# Substitutions in an antibody Fv against a Micrococcales MGMT family protein

An asparagine on a helix, with tryptophans close by on both sides in the sequence, was the most distinctive residue of the site examined on an MGMT family protein from Micrococcales. The binder was an antibody Fv. None of its variants was made or assayed, so all structures and effects on binding are computed predictions.

Target sequence: MVDDLRLERILRAVEGIPEGQVATYGTIGKIVGESPRVVGNVMARWGSNVPWWRVVNARGEIPGHHHRVREHWEREGLLGPAHETGQETPSDGTLRVRLSNVAADVVILTANFERAVEDLPSDAASDSYS

Starting Fv: VH: QVQLQESGPGLVKPSETLSLTCTVSGFSVSTRSLHWVRQAPGKGLEWLGVIFASGSTNYNTPFTSRLTISVDTSKNQFSLKLSSVTAADTAVYYCARFSPGVFDHWGQGTLVTVSS VL: EIVLTQSPDFQSVTPKEKVTITCRASQSVEDALHWYQQKPDQSPKLLIKHASTLLSGIPSRFSGSGSGTDFTLTINSLEAEDAATYYCQQNFDYPYTFGQGTKLEIK

This is the structural model for those sequences.
Amino acid sequence: MVDDLRLERILRAVEGIPEGQVATYGTIGKIVGESPRVVGNVMARWGSNVPWWRVVNARGEIPGHHHRVREHWEREGLLGPAHETGQETPSDGTLRVRLSNVAADVVILTANFERAVEDLPSDAASDSYS
Amino acid sequence: QVQLQESGPGLVKPSETLSLTCTVSGFSVSTRSLHWVRQAPGKGLEWLGVIFASGSTNYNTPFTSRLTISVDTSKNQFSLKLSSVTAADTAVYYCARFSPGVFDHWGQGTLVTVSS
Amino acid sequence: EIVLTQSPDFQSVTPKEKVTITCRASQSVEDALHWYQQKPDQSPKLLIKHASTLLSGIPSRFSGSGSGTDFTLTINSLEAEDAATYYCQQNFDYPYTFGQGTKLEIK
């Protein structure tokens, strides 16, 4: 189990993703100091606490949640005709975004994260913060 | 020291907009996700929605067309507007702060009665 | 959405007795299940987080157990101050949902 401090940092980084933009597991991991695998595990269990539909894999997809992704992506303008995005939309309900178009700026994500965790212990190597 | 306090009119007419404010102290509204929960008299708790640190929102399905949650960072407040109310919207409304996995701090709640 | 069903809806109990309240989820919520106490005219108070972790300041007579779909809140040796309504709540998936509540009254 990821301890509470590491969990909180990952979830707060995801909360900082602006509406209509996305970040990859790898990008979140770089910002918070965790591997993409750890970020993925936290998202699989705790993603419902945050705007999980804004966190995608390197292909711009969210495997396994396609029907719920569509509603959120429609609302945020992340769906578009293939000719407008420059990419074909998979026919089987697998949704994909083009990261070059909608990936959040890492500088902005980092600033949002640093502000969001300012009330947490300052060292990510801390074993416990409660 | 962490405190949340709801305020707003206790009586709203049918078809009008219910508007509530949650004033927060002990933390910044910009650093945490903030939620509204309600409870009809004699009934259970119902989650309404959340506003995230980014300013984006996620609403419970029945409320997506009527609910707006927003923040005012300069006043350290966040708010709820629920349009087109009916008697079914009579409830105690709570604002709550979310920590991973739990609502760790709640306001005292404010009763809003929808009556013609 | 994930439906949480509590049992019983209501129980009248004698002080010092053991009380067991159950919460069943319509699908697995792993350990993302939490218990709240609400006394009349008060806001809910968190008792137990993540199925079994007792919050600081909560009496040790309260305990929680379970994972997946079946969860239990236990009060070992009920006290008069425990008369309240108890709710389970899940945050495994949106929308967050609460059980319908279990009201405990003192005989």

Residues were numbered sequentially along each chain, without an antibody numbering scheme. Each mutant was built on and compared with the baseline, the best design up to that point.

## The light-chain loops, CDR-H1 and CDR-H2

Light-chain Y94G, in CDR-L3, was expected to reduce affinity. Neither the starting Fv nor this mutant could be placed reliably on the target, so contacts offered no explanation. Glycine removes the side chain and frees the backbone, which may have loosened the loop.

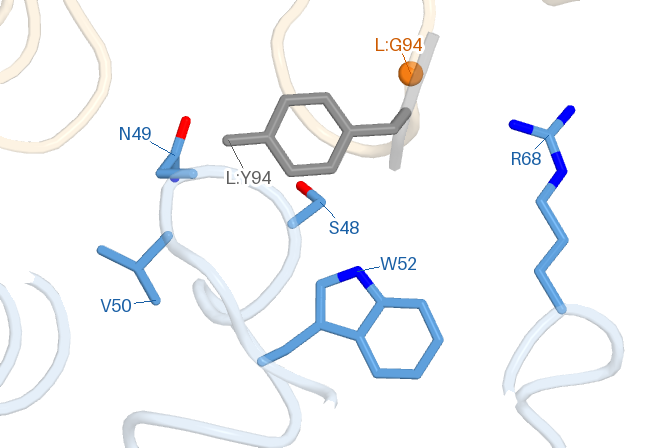
Light-chain Y94G is shown with target S48, N49, V50, W52 and R68, with the old side chain in gray, the new one in orange and target residues in blue. These views use one predicted model apiece and draw its polar contacts as dashes; the text goes by what most predictions agree on, which may be fewer bonds.

Heavy-chain S33V in CDR-H1 and S54A in CDR-H2, made together, lowered predicted affinity. Each replaced a hydroxyl-bearing side chain with a nonpolar one. The binding mode remained uncertain, and the loss could not be assigned to either substitution.

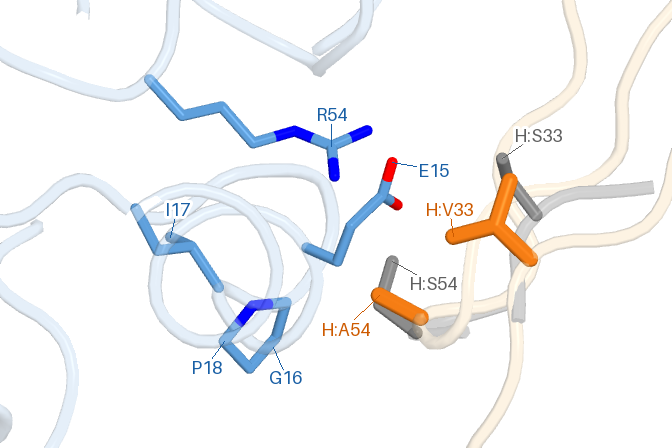
Heavy-chain S33V and S54A are shown with target E15, G16, I17, P18 and R54.

A reduction in affinity was also expected from heavy-chain S33H alone. Histidine can form hydrogen bonds but is much larger than serine, so size was a possible cause, although no dependable model of the complex supported this.

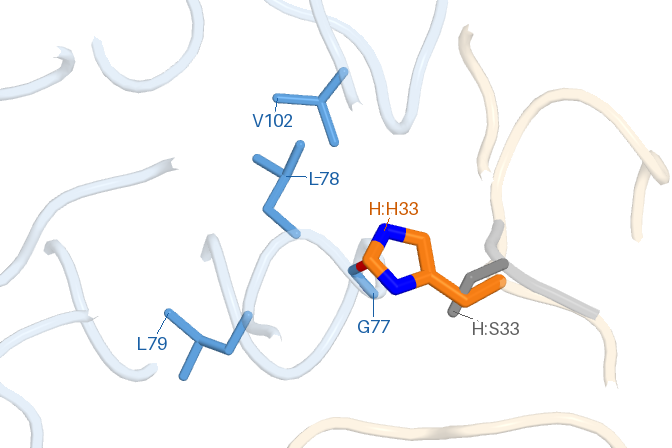
Heavy-chain S33H is shown with target G77, L78, L79 and V102, with the old binder laid onto the new pose.

Light-chain H50K, in CDR-L2, was expected to reduce affinity as well. It exchanged a flat ring for a flexible, positively charged side chain, but the orientation of the Fv was too uncertain to identify any contact affected.

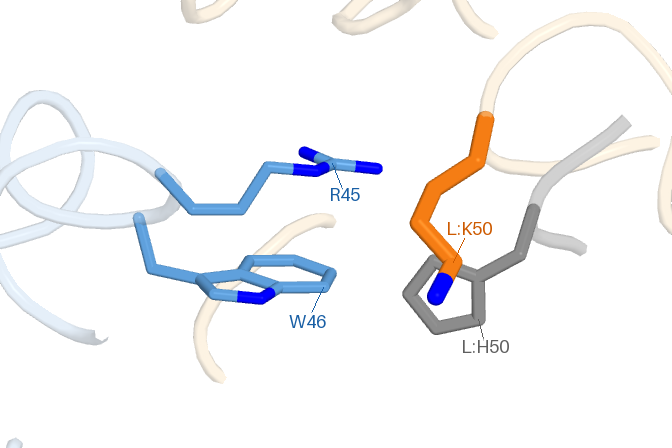
Light-chain H50K is shown with target R45 and W46.

With light-chain N91I, in CDR-L3, predicted affinity again fell. Isoleucine lacks the hydrogen-bonding amide of asparagine, which may have mattered, though this complex was also poorly defined. The starting Fv remained the baseline.

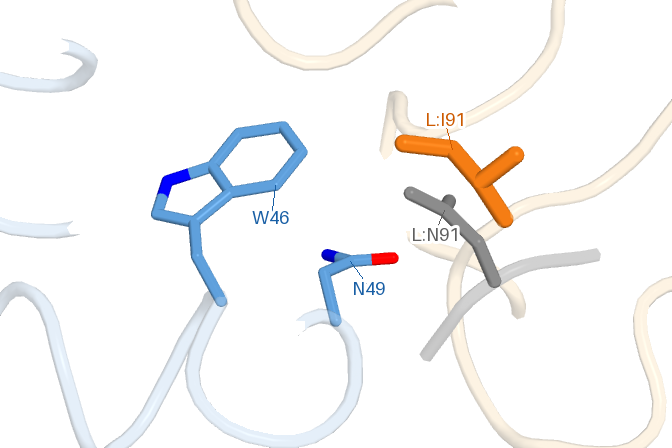
Light-chain N91I is shown with target W46 and N49.

## CDR-H2, CDR-H3 and CDR-L3

Heavy-chain S56T combined with light-chain F92K was expected to enhance affinity, and both entered the baseline. The Fv now took a well-defined position on the target. Heavy-chain T56 lay against target W53 and R54 and hydrogen-bonded to R54, a plausible use of the methyl and hydroxyl groups of threonine. Light-chain K92 donated a hydrogen bond to the backbone of target A44, while its own backbone bonded to target S48. The contribution of each substitution could not be separated.

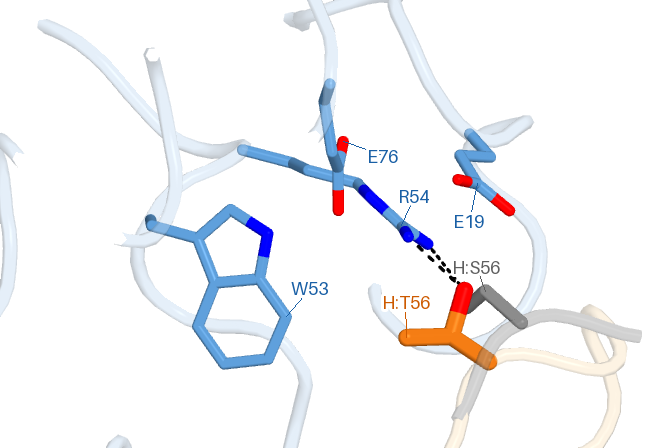
Heavy-chain S56T is shown with target E19, W53, R54 and E76.

Heavy-chain P100R, in CDR-H3, left predicted affinity essentially unchanged and was not retained. Proline had rested against target D4 and E8, whereas arginine touched only D4 and formed no salt bridge with either acid. Elsewhere, the salt bridges from heavy-chain R32 to target D119 and from light-chain K49 to target D4 disappeared, as did the hydrogen bond from light-chain N91 to target N49. The contacts did not explain why these losses were tolerated.

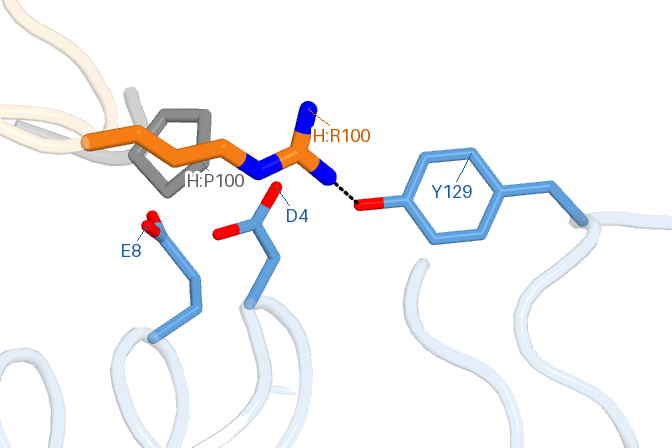
Heavy-chain P100R is shown with target D4, E8 and Y129.

Light-chain K92W was expected to reduce affinity, so lysine stayed. Tryptophan kept the backbone hydrogen bond to target S48 but lost the bond to A44, and the Fv shifted. New contacts formed with target R12, E15 and W53, while heavy-chain S54 and S99 lost their hydrogen bonds to target R54 and E8, respectively, and light-chain K49 lost its salt bridge to target D4. A slender donor appeared to suit position 92 better than a bulky ring, consistent with the earlier replacement of phenylalanine.

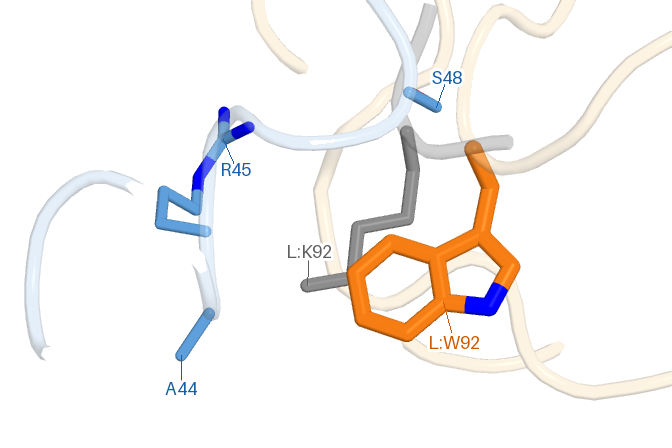
Light-chain K92W is shown with target A44, R45 and S48.

Enhanced affinity was expected for heavy-chain F52Y together with light-chain Y96F, and this mutant became the baseline. Heavy-chain Y52 covered target V50 and P51 as phenylalanine had, with no hydrogen bond to the target from its new hydroxyl. Light-chain F96 stayed against target N49 but gave up the hydrogen bond that tyrosine had made to it. These contacts did not account for the gain, and neither substitution was examined alone.

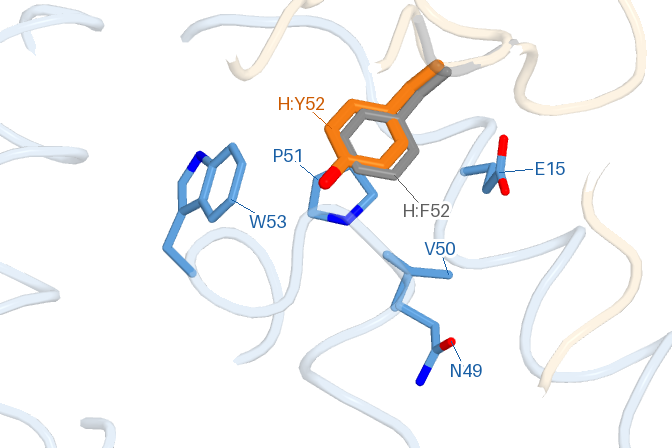
Heavy-chain F52Y is shown with target E15, N49, V50, P51 and W53.

Light-chain Y94Q was expected to enhance affinity and was carried forward. Tyrosine had only grazed target S48, N49 and R68, whereas glutamine hydrogen-bonded to the backbone of S48. Because glycine had been unfavorable here, albeit in the starting Fv, the benefit probably came from the added amide more than from removal of the ring.

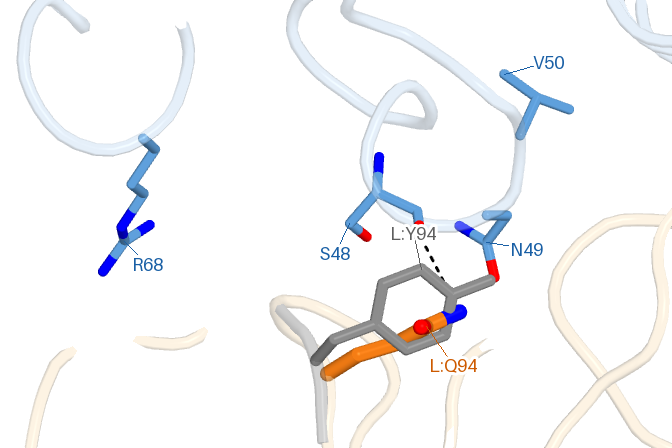
Light-chain Y94Q is shown with target S48, N49, V50 and R68.

## CDR-H1 and the charged helices of the target

No appreciable change in affinity was expected from heavy-chain T31V, and the baseline kept threonine. Valine extended the contact with target A116 to include R115, and heavy-chain S30 gained a hydrogen bond to that arginine. The backbone of heavy-chain A53 lost its bond to target E15, so gains and losses may have canceled.

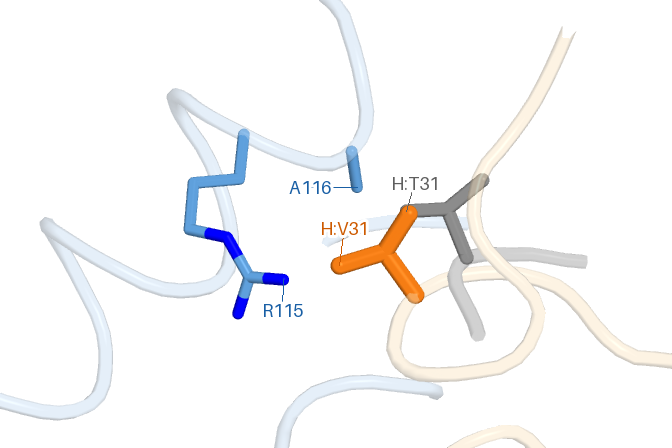
Heavy-chain T31V is shown with target R115 and A116.

Heavy-chain R32S and S33R, which together moved the arginine along by one position, were expected to reduce affinity and were not kept. In the baseline, R32 formed a salt bridge with target E8 and lay against target R12 despite their like charges, whereas S32 made no persistent contact. The new R33 paired with target E8 and E15 and touched L11, and heavy-chain T31 and Y52 also gained contacts. However, heavy-chain A53, S54 and T56 lost hydrogen bonds to target E15, R54 and E19, respectively. The new salt bridges apparently did not offset the loss of R32 and the disturbance of CDR-H2.

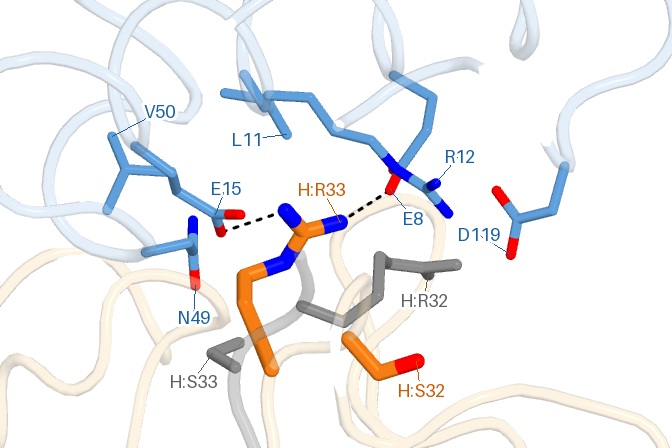
Heavy-chain R32S and S33R are shown with target E8, L11, R12, E15, N49, V50 and D119.

Heavy-chain R32Y was expected to reduce affinity sharply, leaving the baseline as it was. Tyrosine still lay against target R12 and hydrogen-bonded to R12 and D119, and heavy-chain T56 gained contact with target W53. The salt bridge to target E8 was gone, however, along with the hydrogen bond from heavy-chain S33 to target E15. This suggested that neutral hydrogen bonds were a poor replacement for a positive charge among these acidic residues.

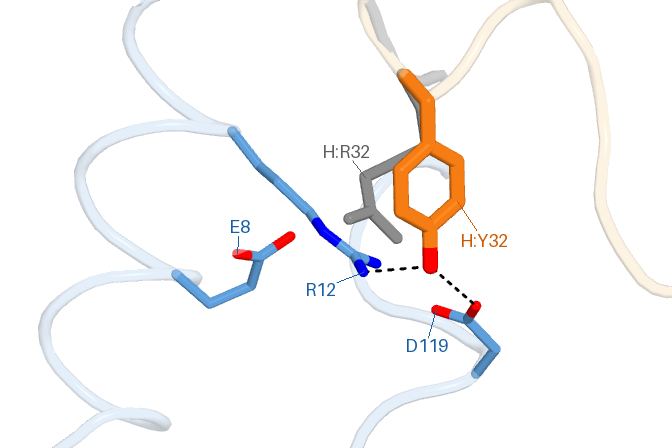
Heavy-chain R32Y is shown with target E8, R12 and D119.

## The heavy chain opposite target N49 and R54

Heavy-chain F98L, in CDR-H3, enhanced predicted affinity and joined the baseline. Both side chains contacted target N49, but with leucine present, heavy-chain Y52 also reached target E15. The smaller residue may have let the neighboring loop settle closer to the target.

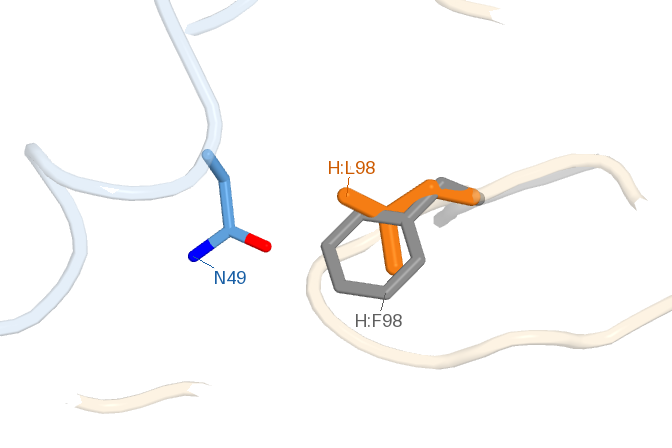
Heavy-chain F98L is shown with target N49.

Heavy-chain T56S with L98F, restoring the starting residues at both positions, was expected to reduce affinity and was not adopted. Serine kept the hydrogen bonds to target E19 and R54, phenylalanine still touched target N49, and light-chain N91 gained a backbone hydrogen bond to that same residue, so the contacts did not explain the decline. The result agreed with the preference for leucine at position 98 and left the separate value of threonine at 56 unresolved.

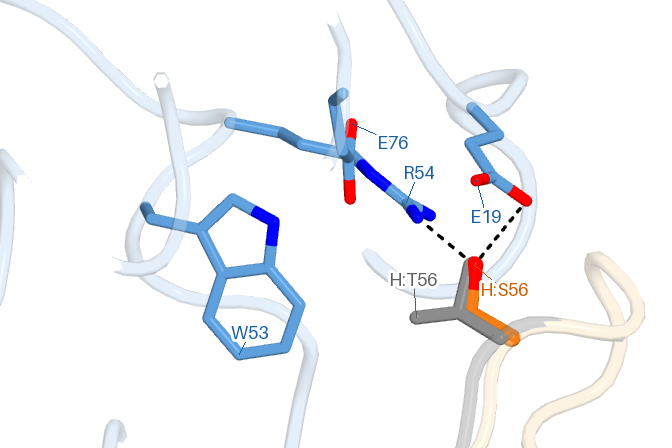
Heavy-chain T56S is shown with target E19, W53, R54 and E76.

## The interface as a whole

The highest-ranked design carried heavy-chain F52Y, S56T and F98L with light-chain F92K, Y94Q and Y96F. Its interface was modeled with confidence, and its affinity was expected to be far higher than that of the starting Fv.

Final Fv: VH: QVQLQESGPGLVKPSETLSLTCTVSGFSVSTRSLHWVRQAPGKGLEWLGVIYASGTTNYNTPFTSRLTISVDTSKNQFSLKLSSVTAADTAVYYCARLSPGVFDHWGQGTLVTVSS VL: EIVLTQSPDFQSVTPKEKVTITCRASQSVEDALHWYQQKPDQSPKLLIKHASTLLSGIPSRFSGSGSGTDFTLTINSLEAEDAATYYCQQNKDQPFTFGQGTKLEIK

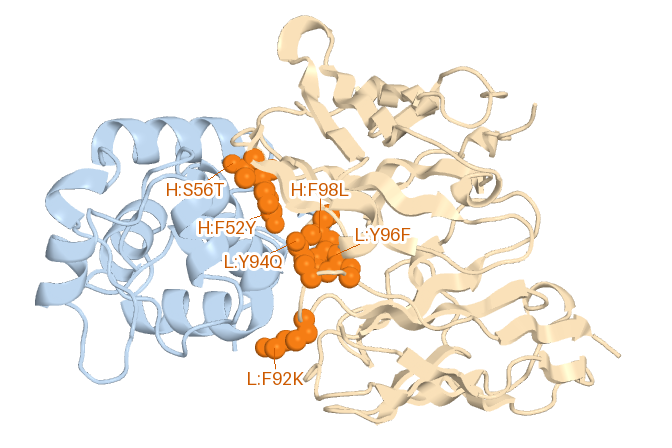
The whole final complex is shown with the target in pale blue, the binder in pale orange and the side chains that differ from the start as orange spheres.

Around target A44, S48 and N49, the predictions favored nonaromatic hydrogen-bonding side chains in CDR-L3. Light-chain N91 bonded to target N49, while light-chain K92 and Q94 reached the target backbone. Heavy-chain L98 and light-chain F96 supplied nonpolar packing against the same asparagine. Rings met the adjacent hydrophobic surface, with light-chain H50 on target W46 and heavy-chain Y52 across target V50, P51 and W53.

On the charged part of the site, the predictions favored arginine at heavy-chain 32, which paired with target D119 in the final model and with E8 in an earlier one. The preferred design also placed small hydroxyl residues at heavy-chain 33, 54, 56 and 99, bonding to target E15, R54, E19 and E8. Light-chain D31 and framework K49 formed salt bridges with target R45 and D4, although neither was varied.

The predictions disfavored tryptophan at light-chain 92, glycine at 94, isoleucine at 91 and lysine at 50. In the heavy chain, they disfavored every mutant that enlarged S33 or removed R32, most strongly R32Y. Added contacts often brought no predicted benefit when hydrogen bonds elsewhere in the interface were lost.